The target is a putative lumazine-binding protein from Bacillota, possibly a single domain of it.

Target sequence: METRREKSIRDLLEQYFDAISNADVVKLKTIFHPNASMYGYLGDQVVVGTPEIFYADLNSKPSMIKQNIKCTCVVDSIQVISNTATASILVDNFYGVATVNDSFHLIKFDNEWKIVCKTFTTL

Starting nanobody, numbered sequentially along the chain: QVQLVESGGGLVQAGGSLRLSCAASESIDDVSLMGWFRQAPGPEREFVATIFLSSDSPYYRNSVKGRFTISRDNAKNTVYLQMNNMKPEDTAVYYCAAARSFLEIFFGRALYWGQGTQVTVSS

The predicted pose of the binder on its target:
């Protein structure tokens, strides 16, 4: 049974998936904390830094929705401890090229949940 | 058919500089970024640098940050890699690539690859 706080994280993850599906970088910047970090692997290549490269990549091409790419998202886990949370999602068929596992660390900041770190890997 | 042609490779002493060029035979409308990869003796081709064609935003492998600079001349369909303070571990065949996305280029799914240019750094 999902708690009220777990639902808040699920709602944020749904907003995240909507934003990446539409390449809505403005919306993504409201979901990520301004000082968020992002680390992961695209195949064998490591990506180190912030979401700025992710924003740039999304802005560089038509959205998945506009291209009729059928991408899906499944929430794998949510854990909330006081004003912190972790969550993971599986994004299948991202831009028609990859399945991506995203793991998030979140904090509740000024009564809003924000992603402060994303780690990811392609599978 | 678009062709990528690298030039500027050669032999350089450690600490020296070299500038690579990658010229596209015509304007490339189906890609969002261009970049450089390198392959030393062994199976793995490794990422070096990319530049997004819409924003001129660069991204670098961590080991080359501060030493290498990627840039482009849009009027000439050309991307440059300025390599300063070169080290023996920079010795490799350097390949130019153009791709639809940051994600695709890292999966080796670039639409266009050059034939490569040898760079050798002697100690």
């Amino acid at each position: 049974m999902e708690t009220r706080r777990e639902k808040s994280i699920r709602d944020l993850l749904e907003q995240y998936f909507d934003a990446i599906s539409n390449a809505d970088v403005v919306k993504l910047k409201t979901i990520f904390h301004p000082n968020a970090s992002m680390y992961g692997y695209l195949g064998d290549q490591v990506v180190v830094g912030t979401p700025e490269i992710f924003y740039a990549d999304l802005n560089s091409k038509p959205s998945m929705i506009k291209q009729n790419i059928k991408c899906t998202c499944v929430v794998d886990s949510i854990q909330v401890i006081s004003n912190t949370a972790t969550a993971s999602i599986l994004v299948d068929n991202f831009y028609g090229v990859a399945t991506v596992n995203d793991s998030f660390h979140l904090i509740k900041f000024d009564n809003e949940w924000k992603i402060v770190c994303k780690t990811f890997t392609t599978l | 058919q678009v062709q990528l042609v690298e030039s500027g490779g050669g032999l350089v002493q450690a600490g020296g500089s070299l500038r690579l060029s990658c010229a596209a035979s015509e304007s490339i409308d189906d890609v969002s970024l261009m970049g450089w990869f390198r392959q030393a003796p062994g199976p793995e081709r490794e990422f070096v640098a990319t530049i997004f064609l819409s924003s001129d935003s660069p991204y670098y492998r961590n080991s080359v940050k501060g030493r290498f600079t990627i840039s482009r001349d849009n009027a000439k369909n050309t991307v440059y890699l300025q390599m300063n303070n070169m080290k023996p571990e920079d010795t490799a065949v350097y390949y130019c690539a153009a791709a639809r996305s940051f994600l695709e280029i890292f999966f080796g799914r670039a639409l266009y690859w050059g034939q490569g240019t040898q760079v050798t750094v002697s100690s």

All structures and outcomes here are computed predictions, and none has been tested by experiment.

## Mutant 1: position 102

Q: What happens when the binder's Phe102, in CDR3, is swapped for arginine?

A: Phe102→Arg comes out behind in the prediction. The swap trades an aromatic ring for a flexible, positively charged chain. Neither the starting design nor the mutant settles into a reliable position on the target, so contacts cannot explain the difference. The starting sequence remains the working design.

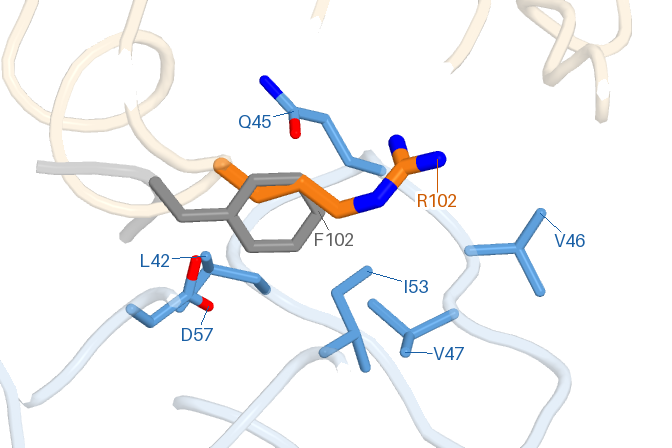
Phe102→Arg is shown near the target's Leu42, Val47, Ile53 and Asp57, with the old side chain in gray, the new one in orange and target residues in blue. Only one of the repeated predictions is pictured each time, with dashes for its possible hydrogen bonds; some don't hold up in repeat predictions, and the text doesn't count them.

## Mutant 2: positions 103 and 106

Q: How does the binder fare with Leu103→Ala and Phe106→Ile together in CDR3?

A: It is expected to be a weaker binder. Both swaps shrink hydrophobic side chains, which may leave less surface to bury. The docking is uncertain before and after, however, and the effects of the swaps cannot be separated. Neither is kept.

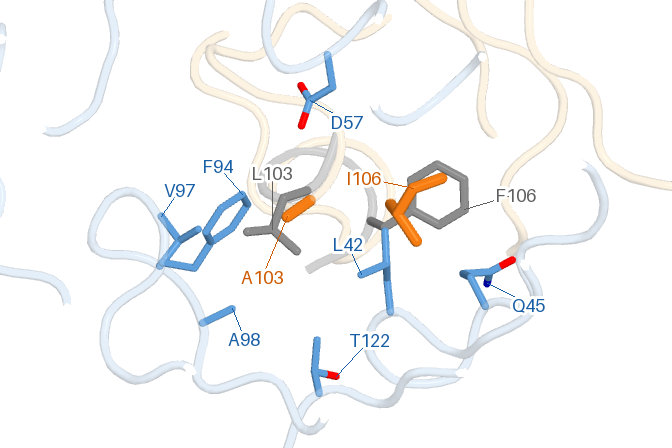
Leu103→Ala and Phe106→Ile appear with the target's Leu42, Gln45, Phe94 and Val97.

## Mutant 3: position 59

Q: What does Tyr59→Leu do in the binder's CDR2?

A: The swap is predicted to destabilize the complex. Leucine stays hydrophobic but lacks tyrosine's flat ring and hydrogen-bonding hydroxyl. With no dependable binding arrangement for either version, it is unclear which loss matters. Tyr59 stays.

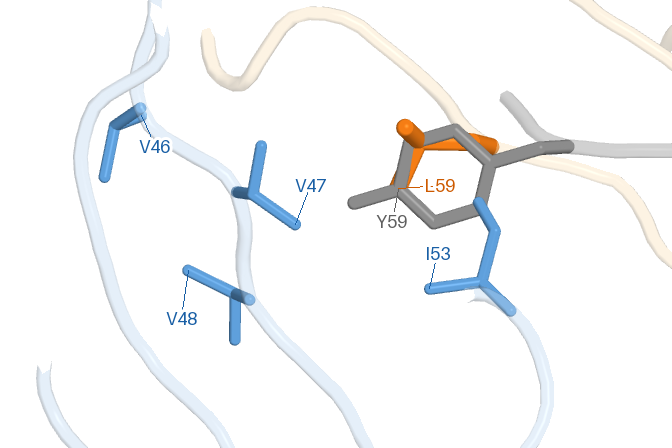
Tyr59→Leu is drawn beside the target's Val46, Val47, Val48 and Ile53.

## Mutant 4: position 57

Q: Also in CDR2, what follows from Ser57→Val?

A: The mutant comes out far ahead in the prediction. Where the serine version has no well-defined placement, this one docks with its Val57 against Ala56 on a target helix. Alanine's methyl group offers a small nonpolar patch, which valine probably covers better than a polar serine can. That modest contact may help the whole interface settle, though it hardly explains so large a gain alone. This mutant becomes the working design.

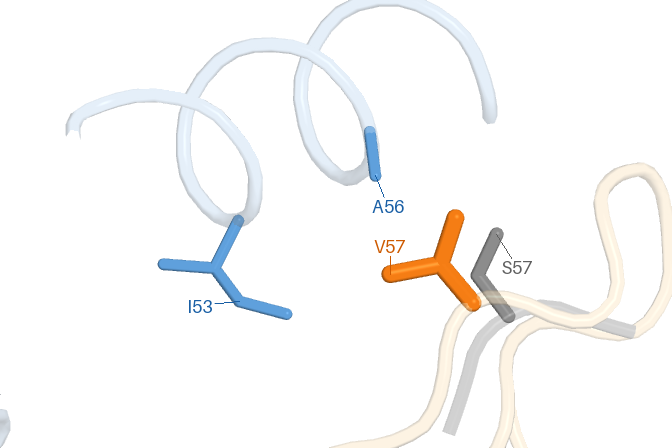
Ser57→Val is shown with the target's Ile53 and Ala56.

## Mutant 5: position 106

Q: With Val57 in place, what is the effect of Phe106→Met in CDR3?

A: This is expected to be a much stronger binder. Methionine rests against the same target strand residues as phenylalanine, Leu42 and Gln45, while the backbone of the binder's Leu103 gains a hydrogen bond to the target's Asp57. A plausible reading is that a flexible, unbranched hydrophobic chain fits this spot better than a rigid ring and lets the loop seat more closely. Met106 joins Val57 in the working design.

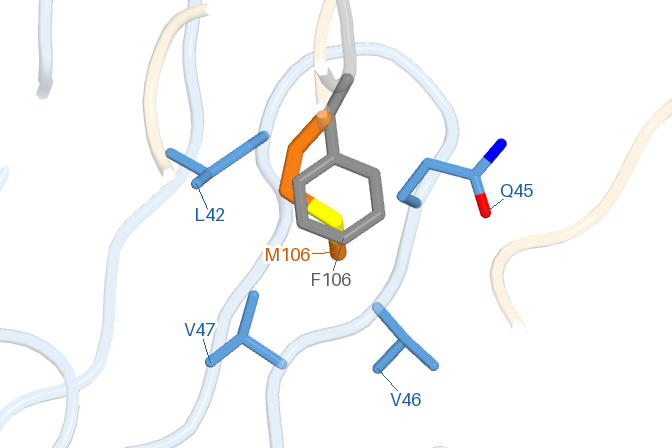
Phe106→Met appears alongside the target's Leu42, Gln45, Val46 and Val47.

## Mutant 6: position 52

Q: How does the complex respond to Phe52→Arg in the binder's CDR2?

A: The swap is predicted to destabilize it severely. Phe52 lies along the target helix, touching Ile53, Ala56, Asp57 and Ser60. Arginine keeps the packing against Ala56 and forms a salt bridge with Asp57, but gives up the rest.

The interface shifts elsewhere too. The binder's Arg100, Glu104 and Arg109 pick up contacts with the target's Ser60, Lys61 and Gly96, respectively. Meanwhile, the binder's Val57 leaves Ala56, and its framework residues Arg45 and Phe47 lose their backbone hydrogen bonds to the target's Gln45. The new contacts apparently cannot replace a broad ring lying on the helix, and Phe52 is retained.

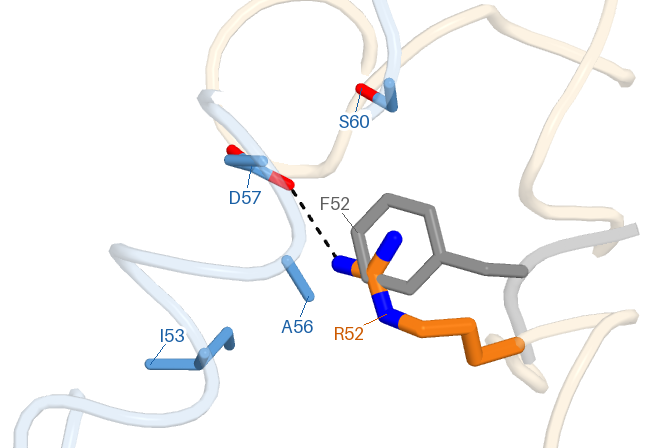
Phe52→Arg is drawn with the target's Ile53, Ala56, Asp57 and Ser60.

## Mutant 7: position 106

Q: What if the binder's Met106 becomes asparagine?

A: Met106→Asn falls behind the working design in the prediction. Asparagine still reaches the target's Leu42 and Gln45, and the binder's Ser32 gains a contact with the target's Ser60, but the framework hydrogen bonds to Gln45 disappear. A short, polar amide is probably a poorer partner for leucine than methionine is, even with the same neighbors. Met106 stays.

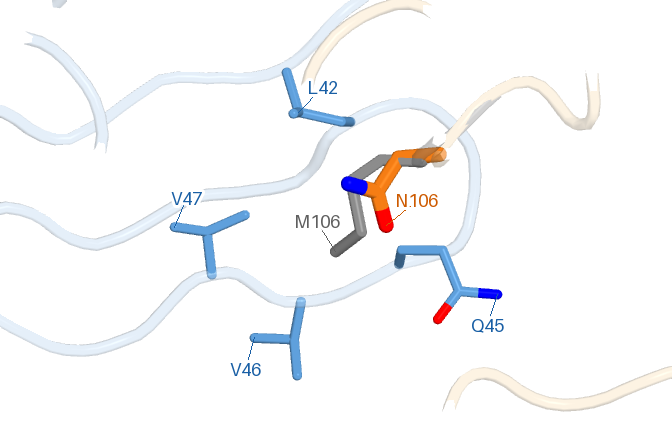
Met106→Asn is shown beside the target's Leu42, Gln45, Val46 and Val47.

## Mutant 8: position 102

Q: Where does Phe102→Leu, in CDR3, leave the binder?

A: It is expected to be a weaker binder. Phe102 bridges the target's strands and helix, contacting Leu42, Val47, Ile53 and Asp57, with its backbone hydrogen-bonded to Asp57. Leucine preserves most of this but no longer reaches Val47. The neighboring Leu103 also loses its backbone bond to Asp57, although the binder's Ser32 now touches the target's Ser60. The smaller side chain seems to underfill this hydrophobic patch, and the swap is dropped.

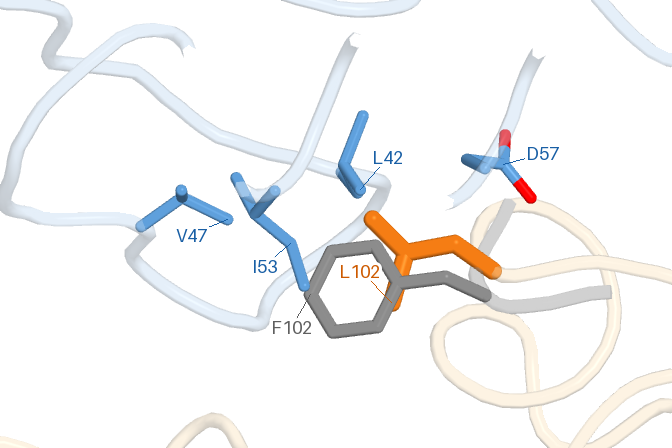
Phe102→Leu appears with the target's Leu42, Val47, Ile53 and Asp57.

## Mutant 9: positions 59 and 101

Q: What comes of pairing Tyr59→Arg in CDR2 with Ser101→Pro in CDR3?

A: The pair comes out far behind in the prediction. In the working design, Tyr59 sits against the target's Val47, Val48 and Ile53 and hydrogen-bonds to the Val48 backbone, while Ser101 touches the target's Lys61. The mutant has no reliable docking at all. Arginine may bring charge into a nonpolar area, and proline may distort CDR3, but either or both could be responsible. Neither is carried forward.

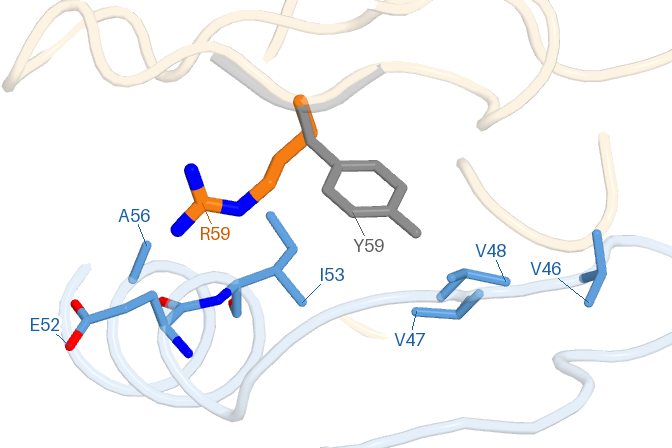
Tyr59→Arg is shown with the mutant laid onto the earlier design's pose, near the target's Val47, Val48, Glu52 and Ile53.

## Mutant 10: position 52

Q: What is the result of Phe52→Pro in CDR2?

A: The prediction is a much weaker binder. Proline makes no lasting contact with the target, so the ring's packing along the helix is gone. The binder's Val57 also loses the target's Ala56, and Tyr59 loses Ile53. This suggests that Phe52 helps hold the rest of CDR2 against the helix, though proline's backbone restriction could contribute as well. The working design is unchanged.

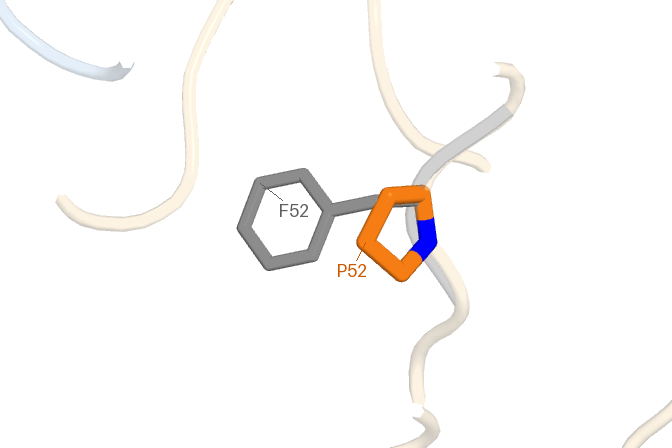
Phe52→Pro is shown with the old binder laid onto the new pose and no target residue close enough to draw.

## Mutant 11: position 52

Q: And what about Phe52→Leu?

A: This swap is predicted to destabilize the complex, though less than arginine or proline does. Leucine touches only the target's Ala56, giving up Ile53, Asp57 and Ser60. Hydrophobic character alone thus seems insufficient. Every replacement so far covers less of the helix than phenylalanine, which points to the ring's breadth as the useful feature. Phe52 remains.

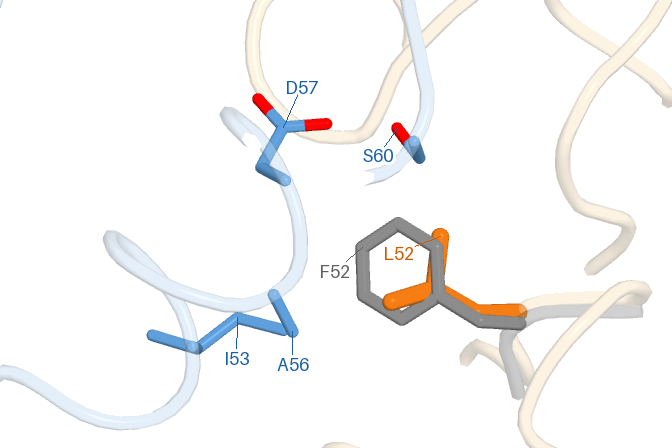
Phe52→Leu is drawn against the target's Ile53, Ala56, Asp57 and Ser60.

## Mutant 12: position 102

Q: How does Phe102→Pro in CDR3 compare with the working design?

A: It trails by a wide margin in the prediction. The model can no longer place the binder with confidence. Proline cannot span the target's Leu42, Val47 and Ile53 as the aromatic ring does, and it lacks a backbone NH to donate to Asp57. Both losses probably count, and the swap is discarded.

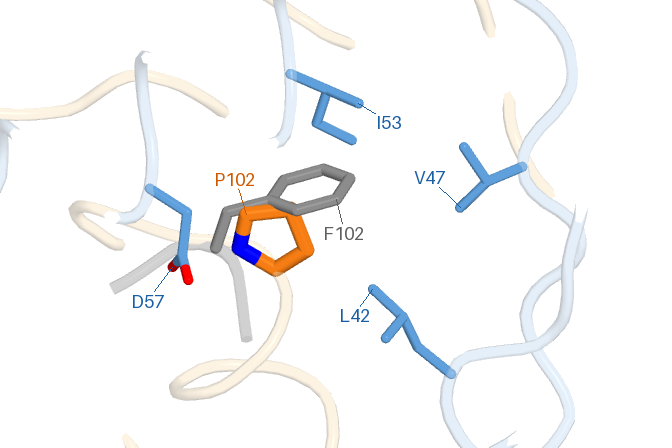
Phe102→Pro appears near the target's Leu42, Val47, Ile53 and Asp57.

## Mutant 13: position 101

Q: What does a negative charge do in CDR3, through Ser101→Asp?

A: The mutant comes out about level in the prediction. Aspartate keeps serine's contact with Lys61 on a target loop and adds a salt bridge to it, but also lies close to the target's negatively charged Asp57. The backbone hydrogen bonds from the binder's Arg45 and Phe47 to Gln45, and from Leu103 to Asp57, are lost. The attraction seems to be offset by the repulsion and these losses. Ser101 stays.

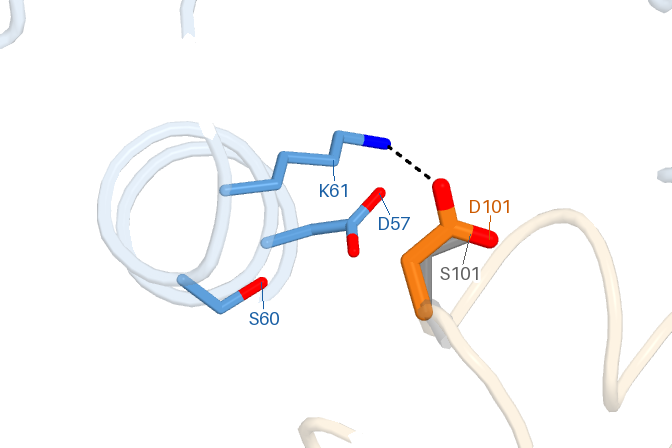
Ser101→Asp is shown with the target's Asp57, Ser60 and Lys61.

## Mutant 14: position 102

Q: What happens with Phe102→Gly in the binder?

A: A far weaker binder is expected, and its position on the target becomes uncertain. Glycine could in principle still make the backbone hydrogen bond to Asp57, but it has no side chain to cover the target's Leu42, Val47 and Ile53, and it loosens the loop. The ring's packing therefore looks central to anchoring CDR3. Phe102 is kept.

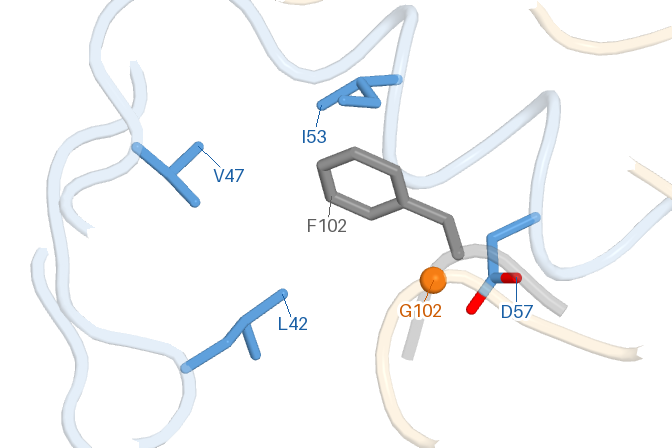
Phe102→Gly is drawn beside the target's Leu42, Val47, Ile53 and Asp57.

## Mutant 15: positions 103 and 107

Q: How do Leu103→Pro and Phe107→Met fare together in CDR3?

A: They are predicted to stabilize the complex. Leu103 contacts the target's Leu42, Phe94 and Val97 and makes a backbone hydrogen bond to Asp57, while Phe107 contacts Leu42, Gly43, Val97, Ala98 and Thr122. Pro103 and Met107 each retain only Leu42, and the framework hydrogen bonds to Gln45 are lost too.

The contacts do not explain the gain. Proline might stiffen the loop in a useful shape, or methionine might relieve crowding, but neither swap is tested alone. Both enter the working design.

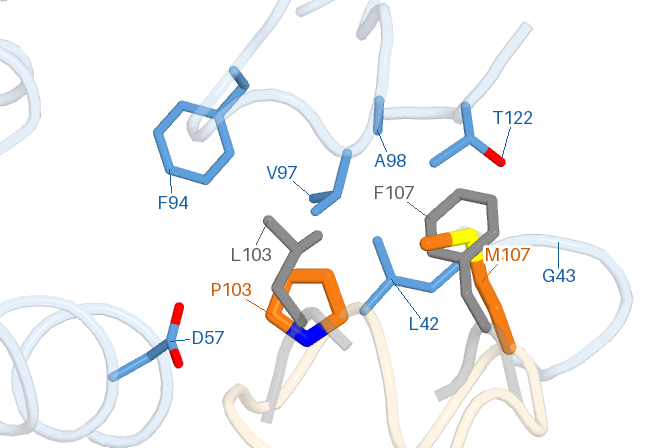
Leu103→Pro and Phe107→Met appear with the target's Leu42, Asp57, Phe94, Val97 and Thr122.

## Mutant 16: position 102

Q: In this updated CDR3, what is the effect of Phe102→Lys?

A: The swap is predicted to destabilize the complex greatly, leaving no well-defined docking. Although lysine could in principle pair with the target's Asp57, it replaces a ring that also covers the nonpolar Leu42, Val47 and Ile53. A charged tip is probably costly there, which would also fit the earlier arginine result. The working design keeps Phe102.

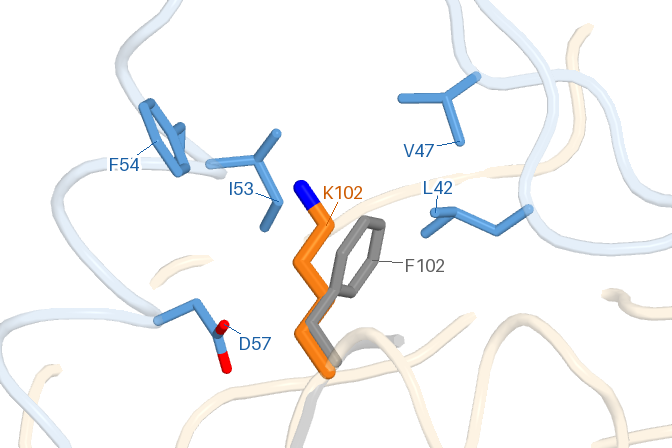
Phe102→Lys is shown with the mutant laid onto the earlier design's pose, near the target's Leu42, Val47, Ile53, Phe54 and Asp57.

## Mutant 17: position 29

Q: What does Asp29→Ser do in the binder's CDR1?

A: Predicted binding is essentially unchanged. Neither residue makes a persistent contact with the target, so removing the charge probably has little to act on. Asp29 stays.

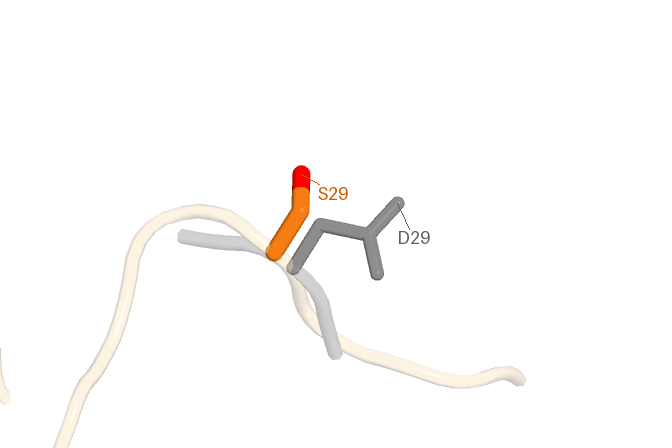
Asp29→Ser is shown with no target residue near enough to draw.

## Mutant 18: positions 56 and 110

Q: What follows from Asp56→Gly in CDR2 combined with Ala110→Pro in CDR3?

A: The mutant roughly ties with the working design in the prediction. Neither binder position touches the target consistently, before or after. Glycine adds backbone freedom and proline removes it, but together they make no clear difference, and neither is adopted.

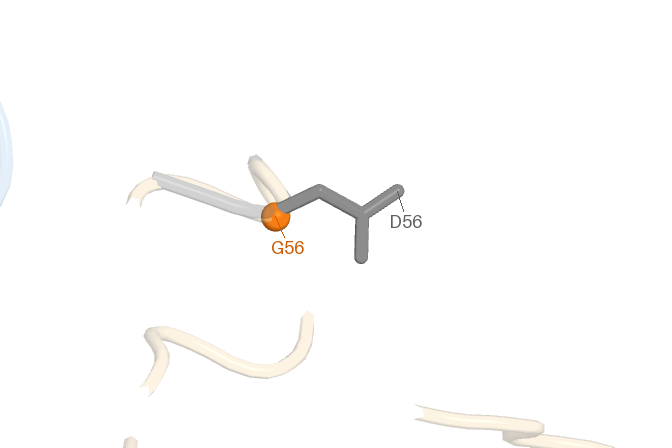
Asp56→Gly is shown with no target residue within drawing range.

## The resulting design

The best design overall is mutant 15, carrying Ser57→Val, Leu103→Pro, Phe106→Met and Phe107→Met. It is expected to be a much stronger binder than the start, and its interface is modelled with confidence.

Final sequence: QVQLVESGGGLVQAGGSLRLSCAASESIDDVSLMGWFRQAPGPEREFVATIFLSSDVPYYRNSVKGRFTISRDNAKNTVYLQMNNMKPEDTAVYYCAAARSFPEIMMGRALYWGQGTQVTVSS

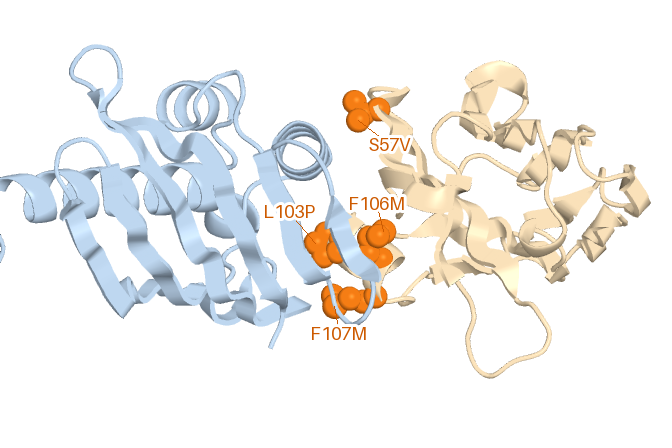
The whole final complex shows the target in pale blue and the binder in pale orange, with side chains that differ from the start as orange spheres.

## What this target wants

The predictions favor a binder whose CDR2 and CDR3 cover the largely nonpolar surface where the target's strands meet its helix. Aromatic rings appear to carry the interface. The binder's Phe102 spans the target's Leu42, Val47 and Ile53 and hydrogen-bonds through its backbone to Asp57, while Phe52 lies along the helix from Ile53 to Ser60. Tyr59 adds packing and a hydrogen bond to the target's Val48 backbone, although the evidence for its importance is less direct.

Around these anchors, the predictions favor a small hydrophobe, valine, at binder position 57 facing the target's Ala56, and a flexible one, methionine, at 106 facing Leu42 and Gln45. Pro103 and Met107, both touching Leu42, are supported only as a pair.

They disfavor smaller or positively charged residues at 52 and 102, and a short polar one at 106. The salt bridges formed from positions 52 and 101 bring no predicted gain, nor do the swaps tried away from the interface. Here, how well a side chain fits seems to matter more than how many contacts it makes.